Client: The target is the molybdopterin synthase sulfur carrier subunit from Psychrobacter.

Target sequence: MSITDATMDINILYFAGLADEAKCHEEKVTVRQSLSLTGLYEHLSQKHRFSRPQSQLRVAVNDYFVKWNEAIYDGDNVVFILPVAGG

Starting nanobody, numbered sequentially along the chain: QVQLQESGGGLVQAGGSLRLSCAASGSVSHIRMVDWDRQAPGKQRELVATILDSGRGFYADSVKGRFTISRDNAKNTVYLQMNSLKPEDTAVYYCNARIWDRYGELGDYWGQGTQVTVSS

A model of the two together, with the target as the first chain:
């Protein structure tokens, strides 16, 4: 009998243009525990057809900006932020 | 049209506090978001804090628990309260804002920078 792959629930908060494209301000997703922040964004971008590549965004976990290779854990709040351009 | 004015920088001893202000004036309808960046000599520009129109703030790990970003929508002003300052916080601080003007146009605006110097 197989053990189900370990999963985690991630809370996504959408602001500005990403909220418009997602047609919601927040979303809970269940993903494999090994999924990276990059992989998470790719999944959500395909689901919602986001117009922004990852390279234009900053990511925050639990109110703090992190590198895209930061580990995420069950219950984390993840936010994608488009910084003010040109800076 | 729209102008940003930064203020509040200066020289302060380690452990001290400063409050930076980023005031938007002119044809401002609504500040959608403000970033505070900083750049120390010889270093890359670093995002320090962001505030969204909801009032929700986000911070660099390097300023965790010491800096607080806030906004006063009636004054079209965003503040960065900097407590427990360290010499490593020495930098030019820039506010950058995404603003809806009164004509329905969304634009990006950048401040000139204000020097913060923290002496040991």
């Amino acid at each position: 009998m197989s053990i189900t792959d370990a999963t985690m629930d991630i809370n996504i908060l959408y602001f500005a243009g990403l909220a418009d494209e997602a047609k919601c301000h927040e979303e809970k997703v269940t993903v494999r525990q090994s999924l990276s922040l990059t992989g998470l964004y790719e999944h959500l971008s395909q689901k919602h057809r986001f117009s922004r590549p990852q390279s234009q965004l900053r990511v925050a976990v639990n109110d703090y900006f992190v590198k895209w290779n930061e580990a995420i854990y069950d219950g984390d709040n993840v936010v994608f932020i488009l910084p003010v351009a040109g800076g | 049209q729209v102008q940003l004015q930064e203020s509040g920088g200066g020289l302060v001893q380690a452990g001290g506090s400063l409050r930076l202000s980023c005031a938007a004036s002119g044809s401002v309808s609504h500040i959608r978001m403000v970033d505070w960046d900083r750049q120390a000599p010889g270093k890359q520009r670093e995002l320090v804090a962001t505030i969204l129109d909801s009032g929700r703030g986000f911070y660099a790990d390097s300023v965790k628990g010491r800096f607080t970003i806030s906004r006063d929508n009636a004054k079209n002003t965003v503040y960065l309260q900097m407590n427990s300052l360290k010499p490593e916080d020495t930098a030019v601080y820039y506010c950058n804002a995404r603003i809806w003007d009164r004509y329905g146009e969304l634009g990006d605006y950048w401040g000139q920078g204000t020097q913060v110097t923290v002496s040991s």

Consultant: All structures and binding outcomes here are computed predictions, and none has been measured.

Client: The first round puts F58Y, Y59R and A97Q into the binder. Better, worse or a tie?

Consultant: Far worse, by prediction. In the starting design, binder Phe58 rests on target Ala60, Asp63, Phe65, Val79 and Ile81. Binder Tyr59 lies against target Tyr64 and forms backbone hydrogen bonds with target Asp63 and Phe65, while binder Ala97 grazes target Val84. The variant has no reliable placement, so blame cannot be divided.

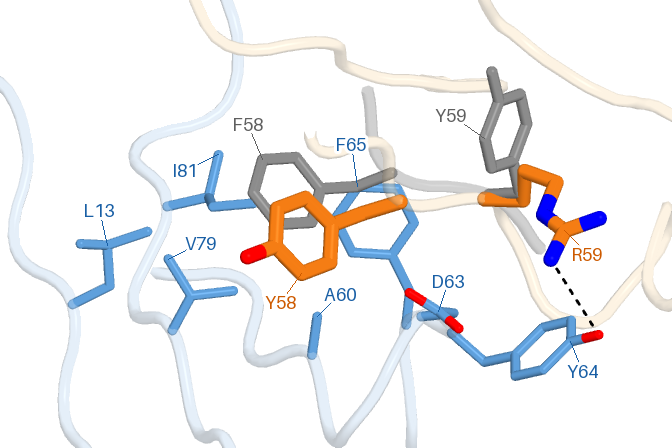
F58Y and Y59R near target Asp63, Tyr64 and Phe65, with old side chains gray, new ones orange and target residues blue. These views use one predicted model apiece and draw its polar contacts as dashes; the text goes by what most predictions agree on, which may be fewer bonds.

Client: Is binding up, down or flat after D35L, L52Y and Y109I?

Consultant: Predicted binding is sharply down. Binder Asp35 in CDR1 originally hydrogen-bonds to the backbone of target Val84, which binder Tyr109 brushes, and binder Leu52 meets target Phe15. A leucine side chain cannot make that hydrogen bond, and tyrosine may crowd position 52, but no trustworthy complex emerges to check either idea.

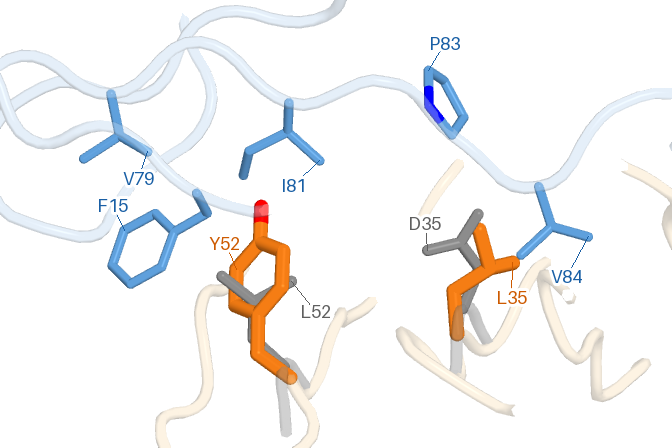
L52Y and D35L overlaid on the earlier pose, near target Phe15, Ile81 and Val84.

Client: Could T50K give the binder a tighter hold?

Consultant: No, a much looser hold is expected. Binder Thr50 in CDR2 sits against target Phe65, and with lysine the binder finds no convincing position. A long, charged side chain probably fits poorly beside that aromatic ring.

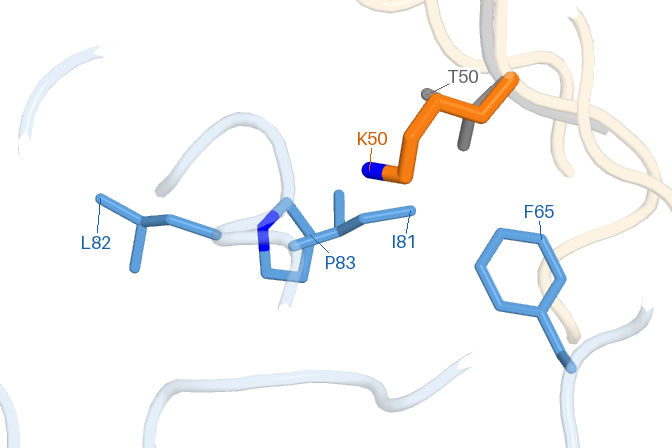
T50K overlaid on the earlier pose, near target Phe65, Ile81, Leu82 and Pro83.

Client: Do S54F, G57A and F58L, all in CDR2, make a better, worse or equivalent binder?

Consultant: About equivalent, as modelled, so the starting design remains the incumbent. Binder Leu58 covers the same target residues as phenylalanine, and binder Leu52 gains target Ile81. Binder Phe54 loses serine's faint contact with target Phe15, while position 57 still only skims target Asp63.

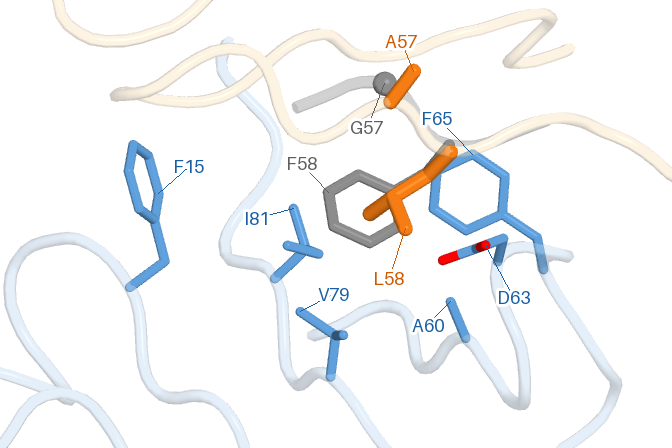
F58L and G57A beside target Ala60, Asp63, Phe65 and Ile81.

Client: With F58L alone, is binding increased, decreased or unchanged?

Consultant: Increased, in the prediction, and this becomes the incumbent. Leucine keeps target Ala60, Asp63, Phe65 and Ile81, though not Val79. Binder Leu52 gains target Ile81 and binder Arg56 gains target Leu13, while binder Thr50 loses target Phe65. A smaller hydrophobic side chain may let CDR2 settle more closely onto this largely nonpolar patch. S54F, G57A or both apparently cancel that benefit in the previous round.

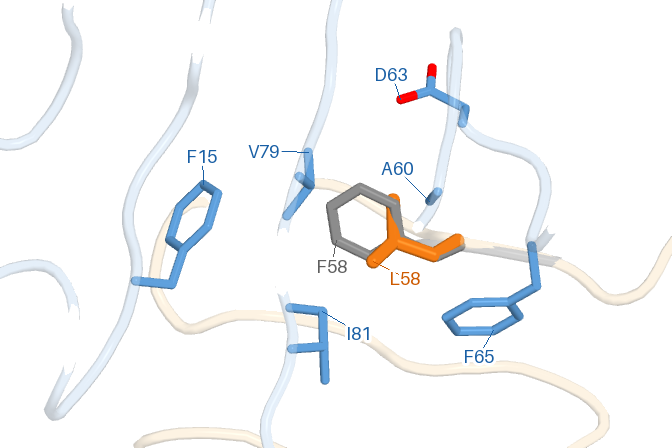
F58L among target Ala60, Asp63, Phe65, Val79 and Ile81.

Client: Where does L106E land relative to the incumbent?

Consultant: Above it in predicted binding, so Glu106 is carried forward with Leu58. Neither leucine nor glutamate at this CDR3 position keeps a lasting contact with the target, so the contacts do not explain the gain.

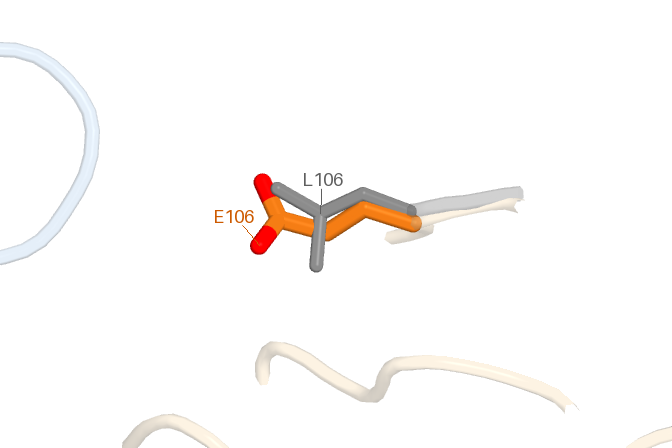
L106E, with no target residue close enough to draw.

Client: How would you tag D108A: better, worse or tie?

Consultant: Worse, by a wide computed margin. Binder Asp108 in CDR3 presses against target Val84, which alanine hardly reaches. Binder Arg98 also loses its hydrogen bond to the backbone of target Leu82, suggesting that aspartate helps position that arginine in this design.

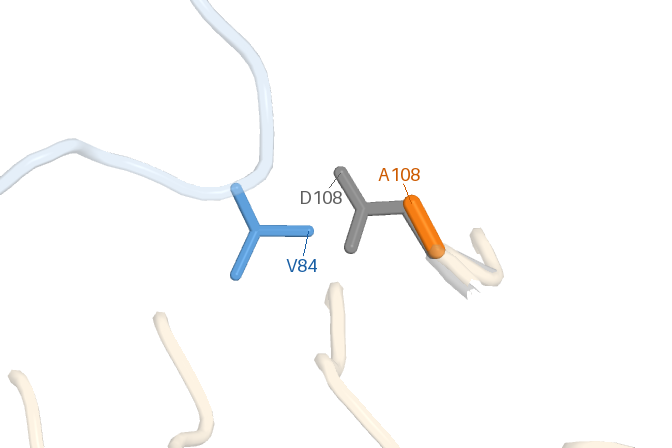
D108A beside target Val84.

Client: Up, down or flat after G57N, L58R and A97V?

Consultant: Far down, by prediction, with no dependable bound arrangement. In the incumbent, binder Gly57 and Ala97 only brush target Asp63 and Val84 respectively, whereas binder Leu58 fills the patch around target Phe65. Burying a charge there is a plausible cause, though this round does not isolate it.

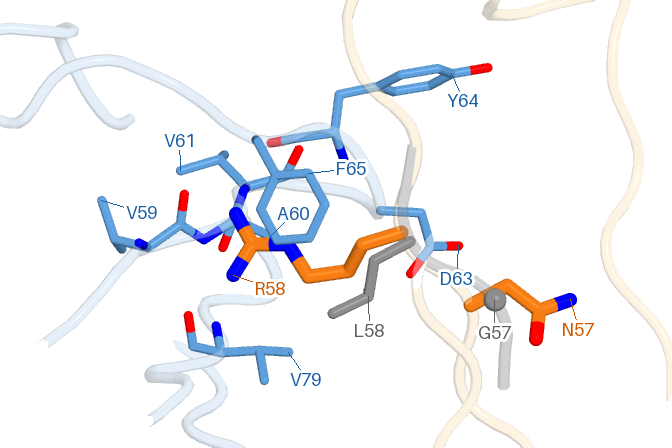
L58R and G57N overlaid on the earlier pose, near target Ala60, Asp63 and Phe65.

Client: Could R32N tighten the hold?

Consultant: No, the modelled hold is much looser. Arginine and asparagine at this CDR1 position both just graze target Ala16. Binder Asp35 loses its hydrogen bond to the backbone of target Val84, but the local contacts explain little of so large a drop.

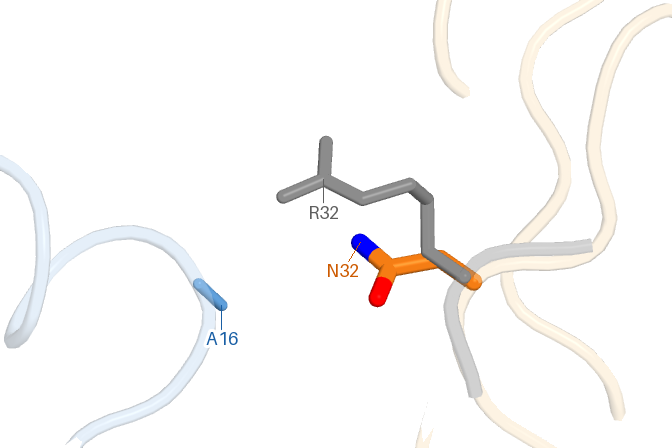
R32N beside target Ala16.

Client: How do you evaluate L58G?

Consultant: A far worse binder, computationally. Leucine spans target Ala60, Asp63, Phe65, Val79 and Ile81, while the glycine variant cannot be placed with confidence. Removing the side chain probably leaves this patch uncovered and makes the binder's backbone more flexible.

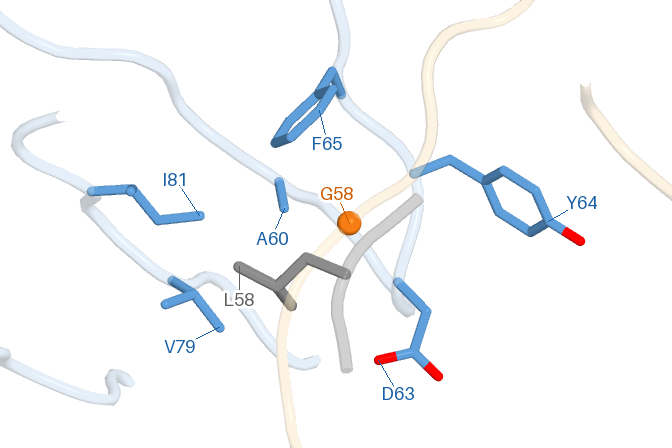
L58G facing target Ala60, Asp63, Phe65, Val79 and Ile81.

Client: How would you classify the combined effect of R32E, R102L and D108A?

Consultant: Predicted binding is essentially unchanged, and the incumbent stays. Binder Glu32 now leans on target Phe15, where arginine only skims target Ala16. Binder position 102 has no stable contact either way, Ala108 merely brushes target Val84 and Ala85, and binder Leu58 loses target Val79. Since D108A alone is costly, the other mutations seem to compensate, possibly through the new contact.

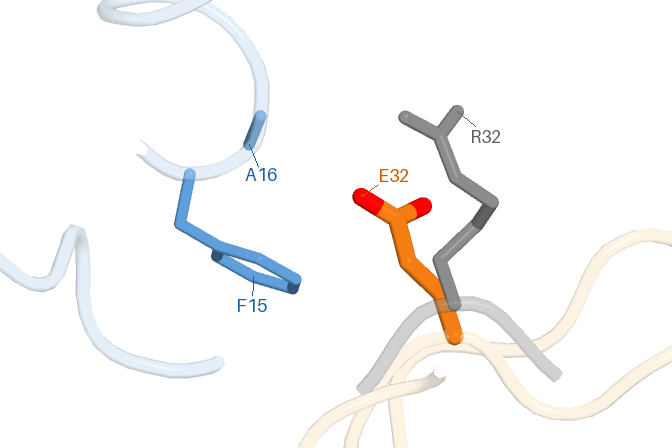
R32E near target Phe15 and Ala16.

Client: Where does Y59E land against the incumbent?

Consultant: Far below it in the prediction, with no credible docked structure. Binder Tyr59 in CDR2 pairs its backbone with target Asp63 and Phe65 and lays its ring against target Tyr64. Glutamate could in principle make the same backbone bonds, so the ring may be what steadies that pairing. A negative charge near target Asp63 may also hurt.

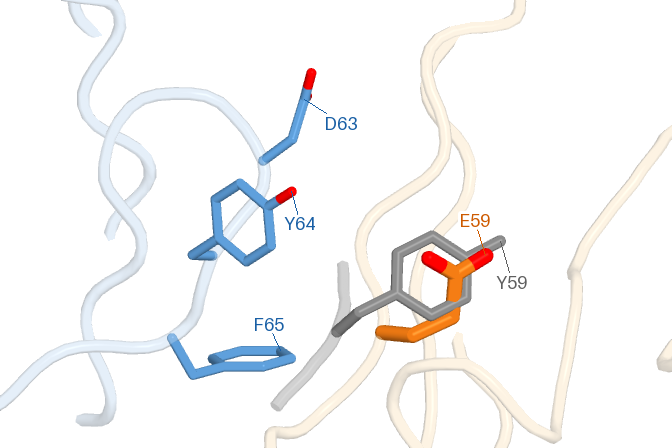
Y59E beside target Asp63, Tyr64 and Phe65.

Client: Is G57D better, worse or a tie?

Consultant: Much worse, as computed. Both residues only skim target Asp63, and binder Met33 and Asp53 actually gain contact with target Phe15, so the contacts do not account for it. Glycine may allow a backbone shape that other residues resist, or the added acid may repel target Asp63.

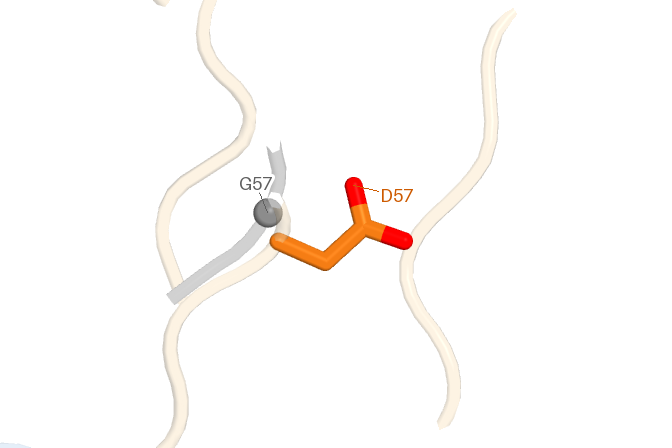
G57D, with no target residue near enough to show.

Client: Which way does binding go after S54G, L58Y and A97V?

Consultant: Steeply down, by prediction. Binder Tyr58 meets the same target residues as leucine, Gly54 gives up a faint touch on target Phe15, and binder Val97 grazes target Val84 as alanine does. Binder Trp110 gains target Val84, while binder Arg56 loses target Leu13. Tyrosine's bulk and hydroxyl may suit the patch poorly, but the other mutations could contribute.

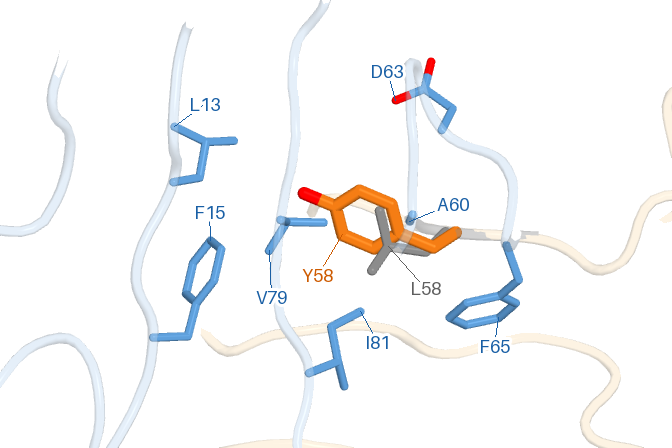
L58Y among target Leu13, Ala60, Asp63, Phe65 and Ile81.

Client: Could H30F, R32E and E105D give a tighter hold?

Consultant: Yes, a tighter hold is predicted, and all three join the incumbent. Binder position 32 trades a glancing contact with target Ala16 for packing against target Phe15, which binder Met33 also gains. Binder Asp108 adds a hydrogen bond to the backbone of target Ala85, while binder Asp35 loses its bond to target Val84. Binder positions 30 and 105 make no persistent contact before or after. Better seating of CDR1 is a reasonable inference, but no single mutation can take the credit.

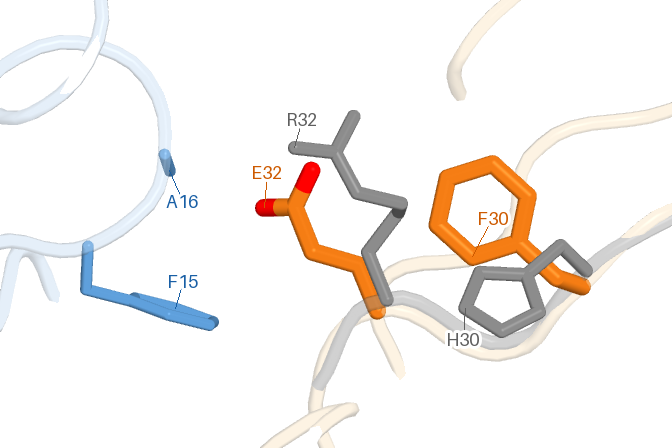
R32E and H30F, with target Phe15 and Ala16.

Client: Do E32D, L52I and G57S make a better, worse or equivalent binder?

Consultant: A far worse one, as modelled. The shorter binder Asp32 leaves target Phe15 and only brushes target Ala16. Binder Ile52 keeps target Phe15 but loses target Ile81, and binder Ser57 still skims target Asp63. Binder Met33 also loses target Ile81, and binder Asp108 loses its bond to target Ala85, although binder Asp35 regains its bond to target Val84. Reduced reach across the hydrophobic surface may be responsible.

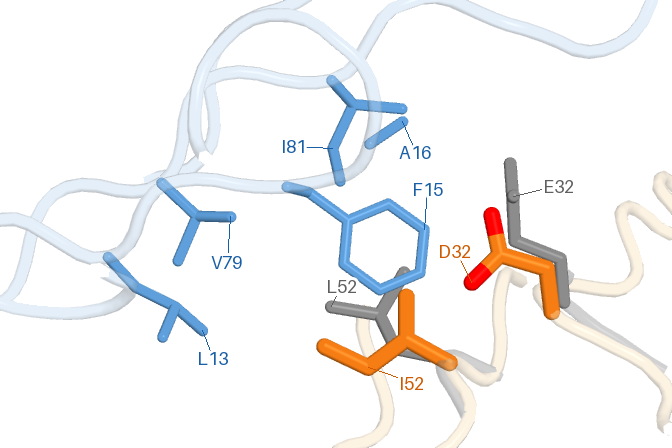
L52I and E32D near target Phe15, Ala16 and Ile81.

Client: Is binding increased, decreased or unchanged with L52F, L58S and D108N?

Consultant: Greatly decreased, in the prediction, and no reliable complex results. In the incumbent, binder Leu52 covers target Phe15 and Ile81, binder Leu58 covers the patch around target Phe65, and binder Asp108 engages target Val84 and Ala85. Small, polar serine is a natural suspect given the glycine result at 58, but the mutations are not separated.

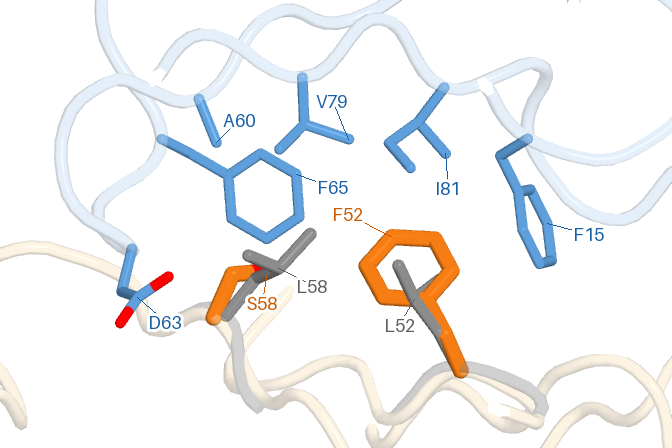
L58S and L52F overlaid on the earlier pose, near target Phe15, Phe65 and Ile81.

Client: Where does D108A land when made on the present incumbent?

Consultant: About on par in predicted binding, so Asp108 stays. Alanine gives up the packing and hydrogen bond with target Ala85 and only grazes target Val84. The same mutation is costly earlier, so its effect evidently depends on the surrounding sequence. Both designs that tolerate it carry Glu32, which is suggestive without proving a link.

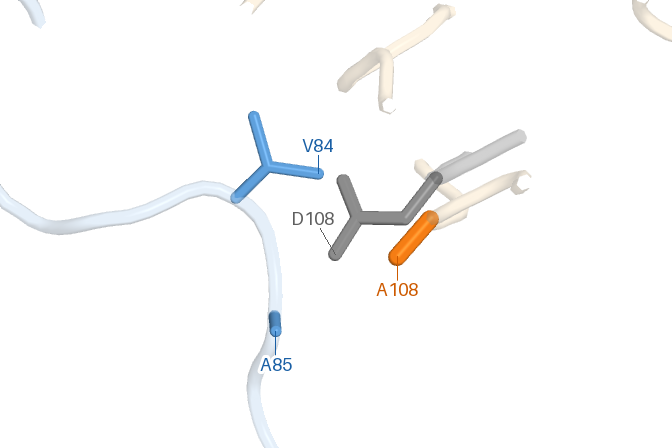
D108A beside target Val84 and Ala85.

Client: Which design is best overall?

Consultant: The one carrying H30F, R32E, F58L, E105D and L106E. It is predicted to bind far better than the start, with moderate confidence in the modelled interface.

Final sequence: QVQLQESGGGLVQAGGSLRLSCAASGSVSFIEMVDWDRQAPGKQRELVATILDSGRGLYADSVKGRFTISRDNAKNTVYLQMNSLKPEDTAVYYCNARIWDRYGDEGDYWGQGTQVTVSS

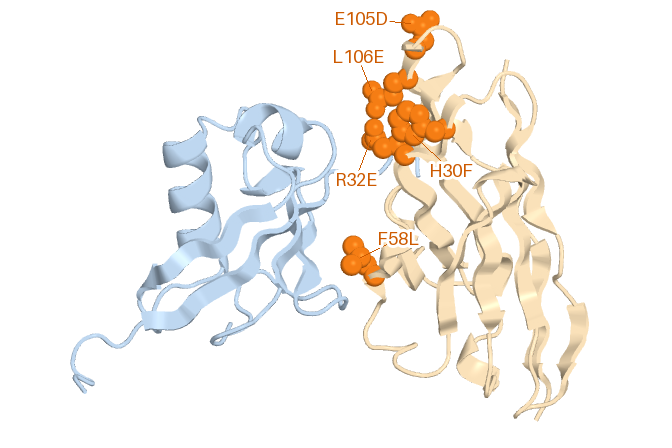
The whole final complex, with the target pale blue, the binder pale orange and side chains that differ from the start as orange spheres.

Client: What does this target want from a binder?

Consultant: The predictions favor hydrophobic coverage by CDR2. Leucine does best of the residues tried at binder position 58, facing target Ala60, Phe65 and Ile81. They also favor keeping binder Tyr59 against target Tyr64 with its backbone pairing, compact Thr50 beside target Phe65, and binder Leu52 across target Phe15 and Ile81. Binder Arg56 supplies a salt bridge to target Asp63, though no round tests it.

In the favored design, binder Glu32 and Met33 cover target Phe15, while binder Arg98 and Asp108 hydrogen-bond to the target backbone on either side of Val84. The need for that aspartate depends on context.

The predictions argue against lysine at binder position 50, aspartate at 57, glycine at 58, glutamate at 59 and asparagine at 32. Polar or charged residues at 58, and other replacements for Gly57, also look unfavorable, although that evidence comes only from combined mutations.